The target is subunit 2 of the H/ACA ribonucleoprotein complex from Trypanosoma cruzi. The site combines a helical surface with nearby loops, the edge of a strand and residues near both ends of the chain.

Target sequence: MTAEISEKAFPLAGDRLTQTILDLVQEASNAKMIKKGANEATKALNRGIADLIVLAGDTNPIEILLHLPLLCEDKNVPYVFVPSKTALGRAAQVSRNAVALAILQSENSPVSAKVQAVKLEIERLL

The starting design is a helical minibinder of 64 residues: SLEKKVRLYYEFLEKAESGEETRLFQREFRREYREHKKGLSEEEFREFLEEIFEKAFKKYEEQQ

Modelled complex:
Amino acid sequence: MTAEISEKAFPLAGDRLTQTILDLVQEASNAKMIKKGANEATKALNRGIADLIVLAGDTNPIEILLHLPLLCEDKNVPYVFVPSKTALGRAAQVSRNAVALAILQSENSPVSAKVQAVKLEIERLL
Amino acid sequence: SLEKKVRLYYEFLEKAESGEETRLFQREFRREYREHKKGLSEEEFREFLEEIFEKAFKKYEEQQ
């Protein structure tokens, strides 16, 4: 079954950037530098500890995520949609789908360096 | 409040008649909002959204 990606999922990562993001999510999960879920991502943004927000574009209903793009813009935190909540869940090492997560700030971390690289790639999507 | 701005934003997004108009509106919004438009009142935000919608529609027509 192929889940449909919402037109509201903007910006949407292409295949290469998606794989880069998924690898980064797994690395951050291994380092315990993630918060999983739309509510946890919201809290991380409000607390000023989020470095990157990753969202799944095939979320149904996608409206449960749609405050996050605007909140990210207000907080100057990069955000991006990947096509598949199943793939995002797998990268985040959960047994179910993941529709949203936050990668957390850390000093001198290889994860944080890779987040900066991903931010530049996201800017190219605009 | 954020909740009201989110509702307004997606009310305007629903006015888009195609996926391309939707993407153009979102692109124009992000470009303009991130640089200059934080801290707007609800009324100012609505006016901003009207301007963004007009820009996106104009660009869409130019691409046809």
């Amino acid at each position: 079954m192929t889940a449909e990606i919402s037109e509201k999922a903007f910006p949407l990562a292409g295949d290469r950037l998606t794989q880069t993001i998924l690898d980064l999510v797994q690395e951050a999960s291994n380092a315990k530098m993630i918060k999983k879920g739309a509510n946890e991502a919201t809290k991380a943004l409000n607390r000023g500890i989020a470095d990157l927000i990753v969202l799944a574009g095939d979320t149904n209903p996608i409206e449960i995520l749609l405050h996050l793009p605007l909140l990210c813009e207000d907080k100057n935190v990069p955000y991006v949609f990947v096509p598949s909540k199943t793939a995002l869940g797998r990268a985040a090492q959960v047994s179910r789908n993941a529709v949203a997560l936050a990668i957390l700030q850390s000093e001198n971390s290889p994860v944080s360096a890779k987040v900066q690289a991903v931010k530049l790639e996201i800017e190219r999507l605009l | 409040s954020l909740e009201k701005k989110v509702r307004l934003y997606y009310e305007f997004l629903e006015k888009a008649e195609s996926g391309e108009e939707t993407r153009l509106f979102q692109r124009e919004f992000r470009r303009e909002y991130r640089e200059h438009k934080k801290g707007l009142s609800e009324e100012e935000f609505r006016e901003f959204l009207e301007e963004i919608f007009e820009k996106a529609f104009k660009k869409y027509e130019e691409q046809q």

All structures and changes in binding described here are computed predictions, and none has been measured. Each round mutates the reference, meaning the best design so far, and is compared with it.

## Round 1: S1G and T22I

The binder's Ser1 has no steady target contact, while Thr22, in its second helix, rests against target Glu7. With S1G and T22I, the design is predicted to bind much worse, and the starting design remains the reference. No reliable bound structure emerges. Isoleucine may sit poorly beside a charged glutamate, but the two mutations cannot be separated.

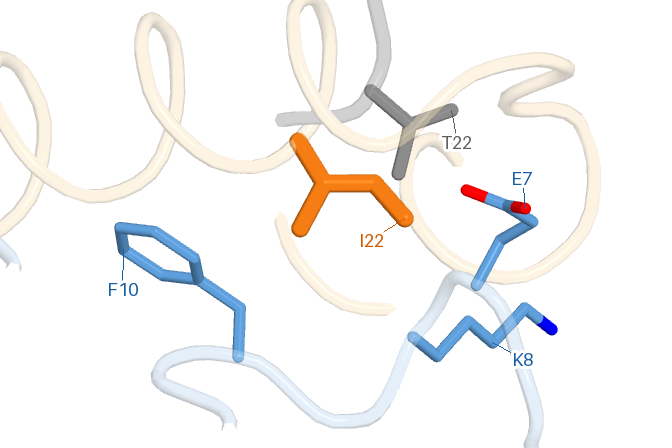
T22I near target Glu7, Lys8 and Phe10, with the old side chain in gray, the new one in orange and target residues in blue. Throughout, dashed lines are the polar contacts of just the one model drawn; only those that persist from model to model count as bonds in the text.

## Round 2: L2F, Y9V and E14D

All three positions lie in the binder's first helix. Leu2 packs against target Leu70 and Leu71, Tyr9 has no lasting contact, and Glu14 forms a salt bridge with target Lys8. This variant is predicted to bind better and becomes the reference.

Phe2 keeps both leucine contacts and also reaches target His67. Val9 stays off the target, and Asp14 preserves the salt bridge. Elsewhere, the hydrogen bond from binder Gln26 shifts from the backbone of target Glu7 to that of Lys8, and binder Arg34 loses its salt bridge to target Glu123. The larger ring at position 2 plausibly helps, though this round does not isolate it.

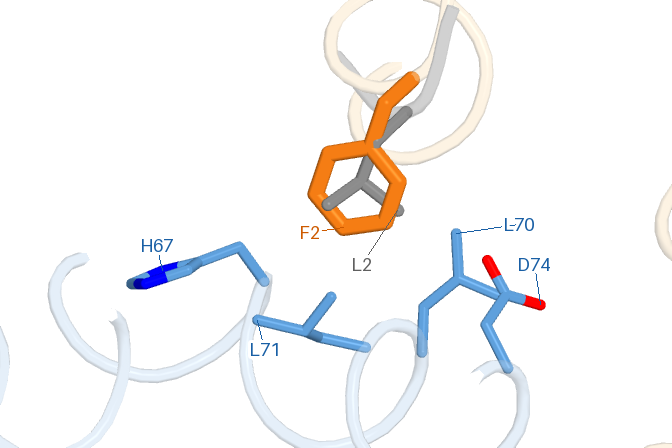
L2F beside target His67, Leu70, Leu71 and Asp74.

## Round 3: R27K

Arg27, in the binder's second helix, lies against target Phe10 and Leu126 and hydrogen-bonds to the backbone of Leu125. R27K is predicted to bind worse and is dropped. Lysine retains only the Phe10 contact, although binder Arg34 regains target Glu123. Since the charge is unchanged, arginine's reach and broad, hydrogen-bonding guanidinium group probably matter here.

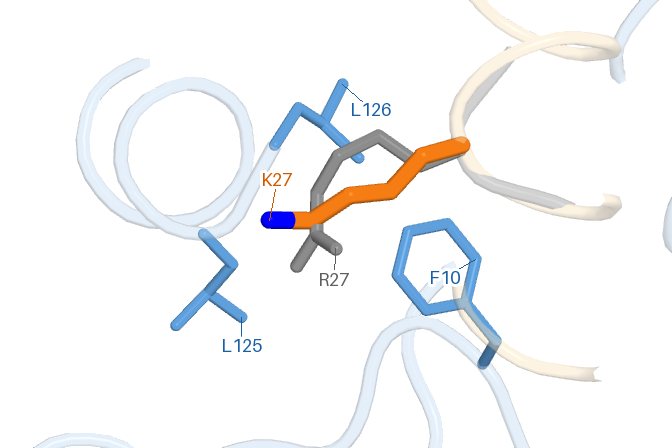
R27K with target Phe10, Leu125 and Leu126.

## Round 4: Y10K

The binder's Tyr10 packs from the first helix onto target Glu63 and Leu66. Predicted binding is much better with Y10K, which joins the reference. Lysine still touches Leu66 and adds a hydrogen bond to the backbone of Glu63. It likely suits this spot because its hydrocarbon stem can cover the leucine while its amine reaches a carbonyl. A positive charge near Glu63 may also help, though no salt bridge appears.

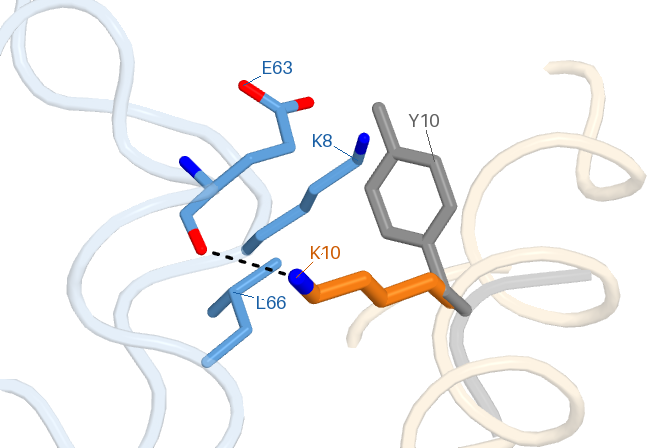
Y10K among target Lys8, Glu63 and Leu66.

## Round 5: D14E, T22I and Y33I

Binder Asp14 pairs with target Lys8 but lies near the like-charged Glu63, and binder Thr22 now touches Lys8. Tyr33, in the binder's second helix, covers target Leu70, Glu73 and Asp74 and hydrogen-bonds to Asp74. The combination is predicted to bind much worse and is discarded. Its placement on the target is uncertain. Isoleucine cannot supply the tyrosine's hydrogen bond, but either of the other mutations could contribute.

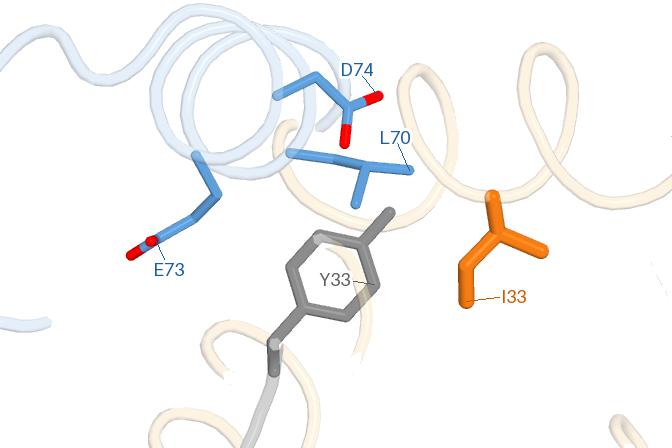
Y33I, with the variant laid onto the reference pose, near target Leu70, Glu73 and Asp74.

## Round 6: F2M and Q26W

Binder Phe2 covers target His67, Leu70 and Leu71. Gln26, in the second helix, touches target Lys8 and Phe10 and bonds to the Lys8 backbone. Together, F2M and Q26W are predicted to bind much worse, so neither is kept.

Met2 touches Leu70 and Asp74, giving up His67 and Leu71. Trp26 meets target Phe10 and Pro69 but loses the backbone bond. Binder Arg27 also leaves Phe10, and Arg31 loses a hydrogen bond to the backbone of target Leu126. Both ends of the interface are disturbed, so either mutation could be responsible.

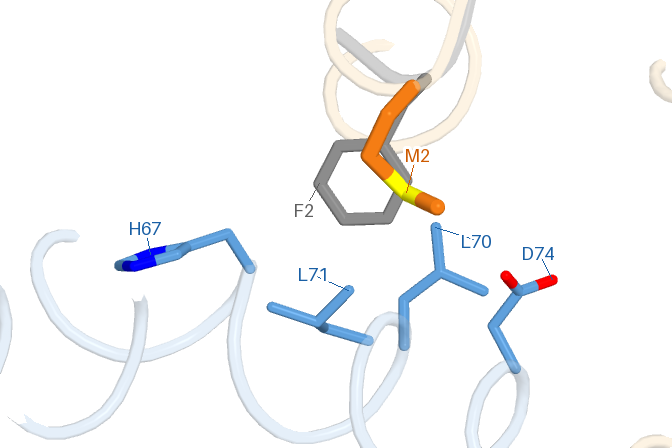
F2M beside target His67, Leu70, Leu71 and Asp74.

## Round 7: Q63L

The binder's Gln63 sits in its third helix, with no steady target contact. The Q63L design is predicted to bind much worse and is set aside. It yields no dependable pose, and the contacts do not explain why.

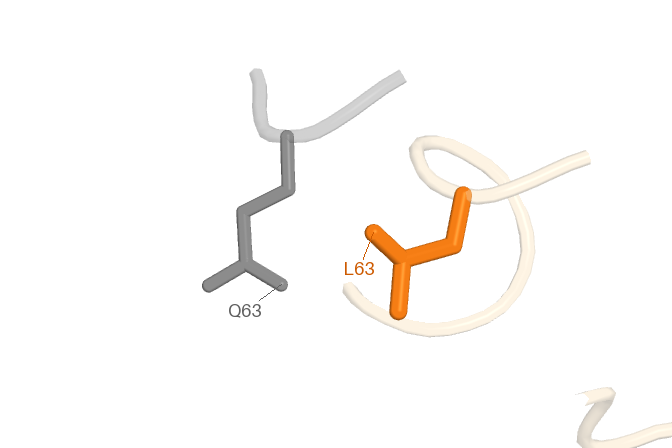
Q63L, with the variant laid onto the reference pose and no target residue close enough to draw.

## Round 8: V6N and G19N

Val6, in the binder's first helix, touches target His67, and the backbone of Gly19, in the second, hydrogen-bonds to target Glu7. With both changed to asparagine, the design is predicted to bind much worse, and the reference stands.

Asn6 still meets His67, while Asn19 touches Glu7 without the hydrogen bond. Binder Lys10 loses its bond to target Glu63, and binder Phe29 comes off target Leu70. These more distant losses suggest a shift in how the helices sit, which either mutation might cause.

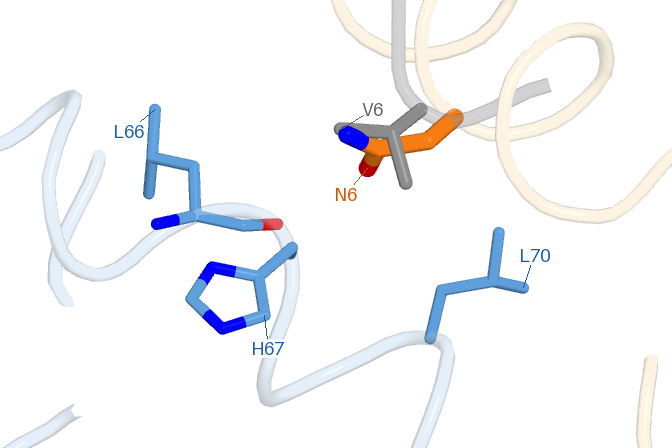
V6N near target Leu66, His67 and Leu70.

## Round 9: Y33L

Binder Tyr33 spans target Leu70, Glu73 and Asp74, with a hydrogen bond to the aspartate. On its own, Y33L is predicted to bind much worse, and tyrosine stays. Leucine touches only Glu73, and binder Lys38 loses a hydrogen bond to the Asp74 backbone. Hydrophobicity alone seems insufficient here, where tyrosine offers both a ring for the leucine and a hydroxyl for the acid.

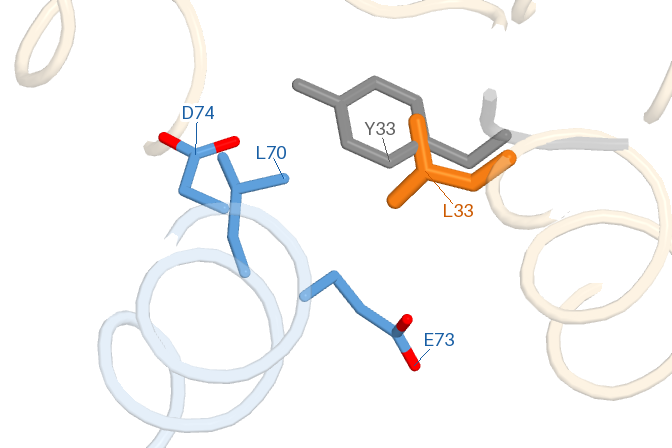
Y33L with target Leu70, Glu73 and Asp74.

## Round 10: F2L

This mutation restores the starting leucine in place of binder Phe2, which contacts target His67, Leu70 and Leu71. The result is predicted to bind much worse, so Phe2 is retained. Leu2 holds the two target leucines but misses His67. This isolates the value of phenylalanine in the current design and supports a role for it in round 2, probably because the ring covers more of the patch.

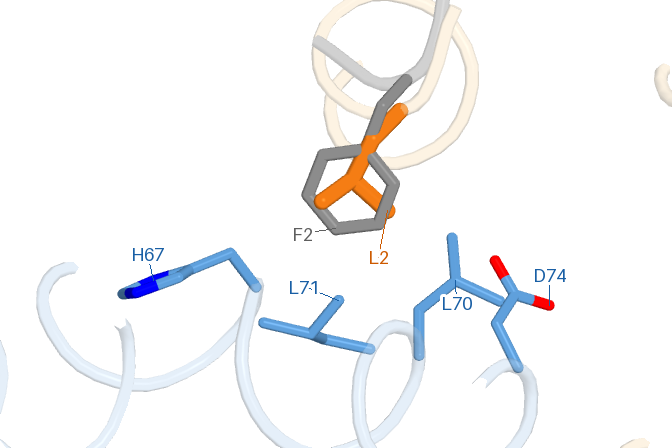
F2L beside target His67, Leu70, Leu71 and Asp74.

## Round 11: A16G and R30I

Ala16 lies in a binder loop without steady target contact. Arg30, in the second helix, packs against target Pro11, Glu73, Tyr79 and Leu126 and forms a salt bridge with Glu73. The pair of mutations is predicted to bind better, and both are carried forward.

Gly16 remains clear of the target. Ile30 packs against target Phe10 and Leu126, while binder Arg34, one helical turn along, takes over the Glu73 salt bridge. Binder Thr22 leaves target Lys8. The design may benefit from placing a nonpolar side chain between nonpolar partners while keeping the acid paired, although a contribution from A16G cannot be excluded.

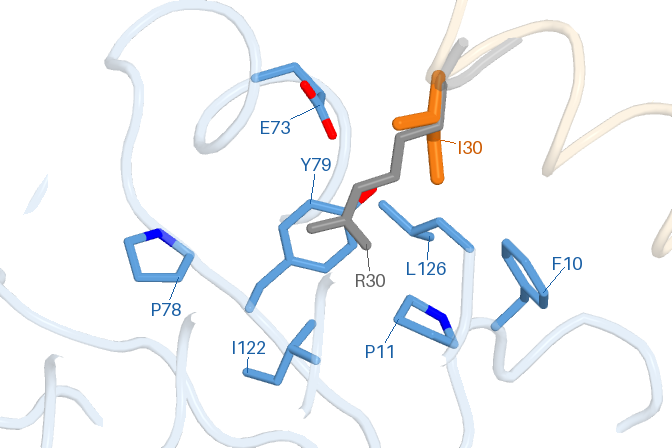
R30I among target Phe10, Pro11, Glu73, Tyr79 and Leu126.

## Round 12: L8I and T22I

Leu8, in the binder's first helix, makes no steady target contact, and binder Thr22 now only grazes target Glu7. This variant is predicted to bind much worse and is not adopted. No trustworthy complex is obtained, and such sparse contacts offer little explanation. T22I has now accompanied several losses, but always with other mutations.

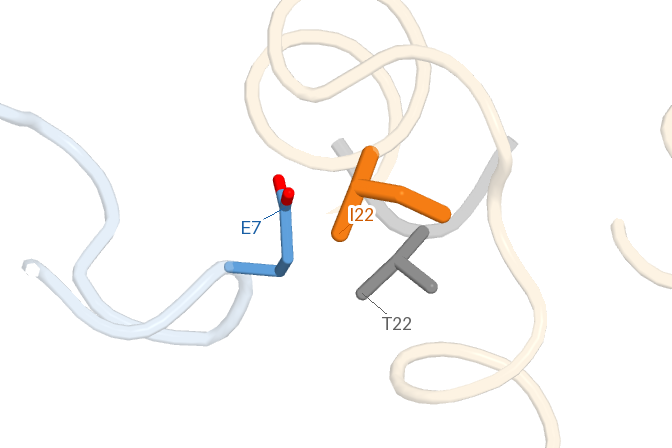
T22I, with the variant laid onto the reference pose, near target Glu7.

## Round 13: T22I and Y33T

Binder Thr22 brushes target Glu7, while Tyr33 lies across target Leu70, Glu73 and Asp74 and bonds to the last. Predicted binding is much worse with these mutations, leaving the reference unchanged. The bound arrangement is unresolved. Threonine has a hydroxyl but is probably too short to replace Tyr33, although T22I clouds that reading.

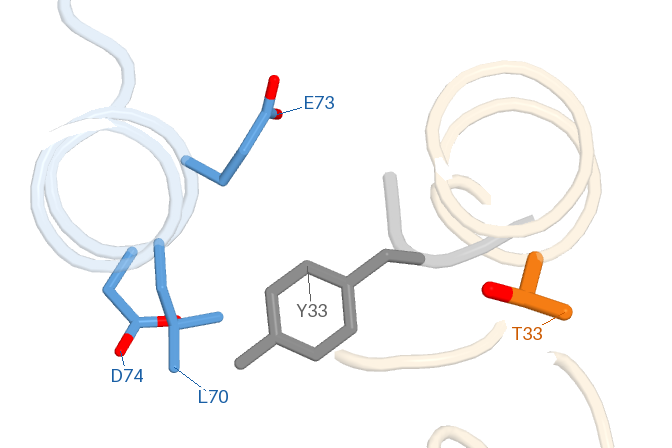
Y33T, with the variant laid onto the reference pose, near target Leu70, Glu73 and Asp74.

## Round 14: Y33Q and K38G

Both binder residues touch target Asp74. Tyr33 hydrogen-bonds to it, while Lys38, in the loop after the second helix, bonds to target Asn76 and the Glu73 backbone. Y33Q with K38G is predicted to bind much worse and is passed over. There is no reliable pose to inspect, but removing both the ring and the lysine side chain plausibly strips this edge of its support.

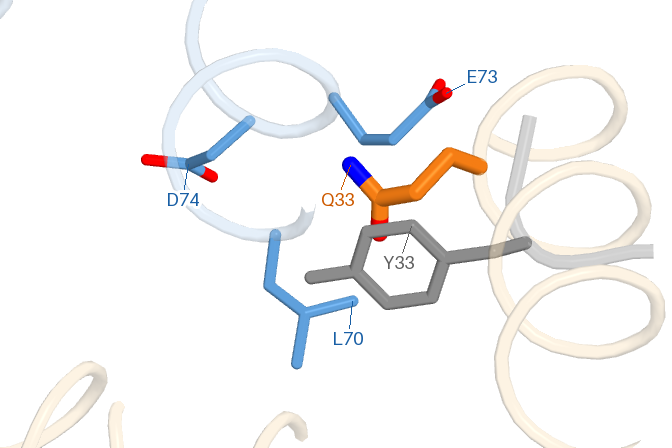
Y33Q with target Leu70, Glu73 and Asp74.

## Round 15: F2A, Q26V and I30R

Binder Phe2 covers target His67, Leu70 and Leu71, Gln26 holds the target Lys8 backbone and touches Phe10, and Ile30 meets Phe10 and Leu126. The triple mutant is predicted to bind much worse and is not retained. Its position on the target is unclear. F2A removes even more side chain than F2L did, so the loss says little about valine at 26 or arginine at 30.

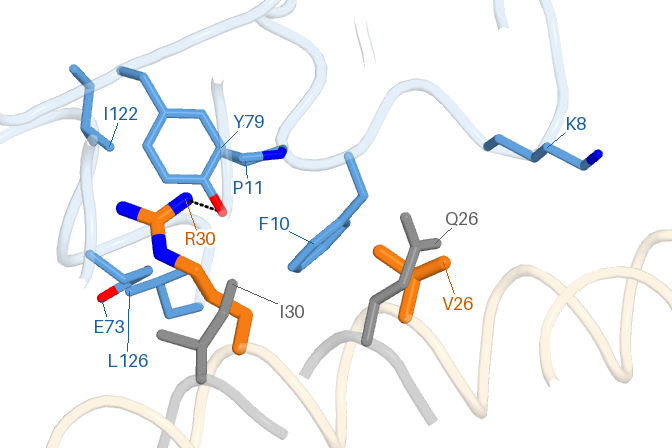
I30R and Q26V near target Lys8, Phe10, Glu73 and Leu126.

## Round 16: L13W and R34Y

Leu13, in the binder's first helix, rests on target Lys8, and binder Arg34 supplies the salt bridge to target Glu73. With both made aromatic, the design is predicted to bind much worse, and the reference holds. No convincing pose results. Tyrosine cannot form the salt bridge and tryptophan may crowd Lys8, but neither effect is isolated.

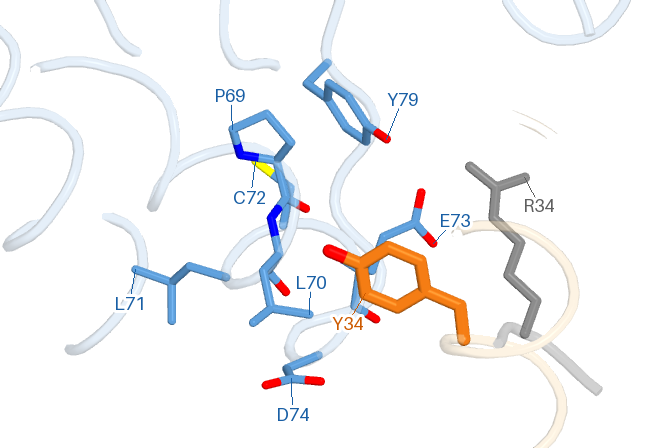
R34Y, with the variant laid onto the reference pose, near target Leu70, Glu73, Asp74 and Tyr79.

## The final design

The best design is the one from round 11, carrying L2F, Y9V, Y10K, E14D, A16G and R30I. It is predicted to bind much better than the start, with a confidently modelled interface.

Final sequence: SFEKKVRLVKEFLDKGESGEETRLFQREFIREYREHKKGLSEEEFREFLEEIFEKAFKKYEEQQ

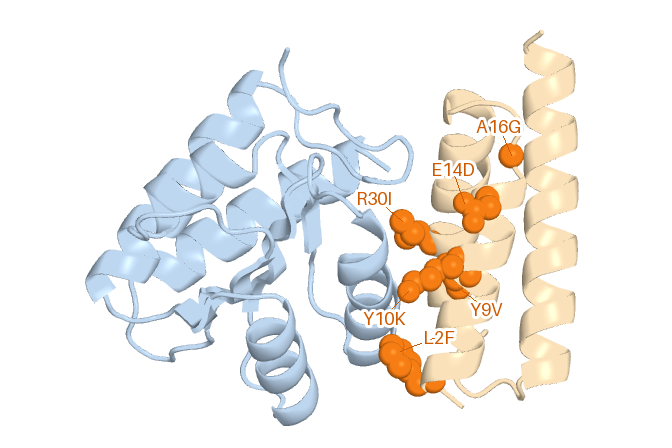
The final complex, with the target in pale blue, the binder in pale orange and side chains that differ from the start as orange spheres.

## What this target wants

The clearest evidence comes from single mutations. The predictions favor phenylalanine at binder position 2, covering target His67, Leu70 and Leu71, and lysine at 10, lying on Leu66 and bonding to the Glu63 backbone. They also favor arginine at 27, reaching the backbone at the target's C-terminus, and tyrosine at 33, spanning Leu70 to Asp74.

With less direct support, they favor a nonpolar residue at binder position 30 against target Phe10 and Leu126, with Arg34 pairing with target Glu73. Binder Leu13, Asp14 and Gln26 hold target Lys8 through packing, charge and a backbone hydrogen bond. Binder Val6 and Phe29 add cover on the target helix, and Lys38 secures the edge around target Asn76.

The predictions argue against smaller side chains at binder positions 2 and 33 and against lysine at 27. T22I deserves caution, since every design containing it is predicted to bind much worse, though it is never tested alone. Even positions away from the interface need checking, as Q63L shows.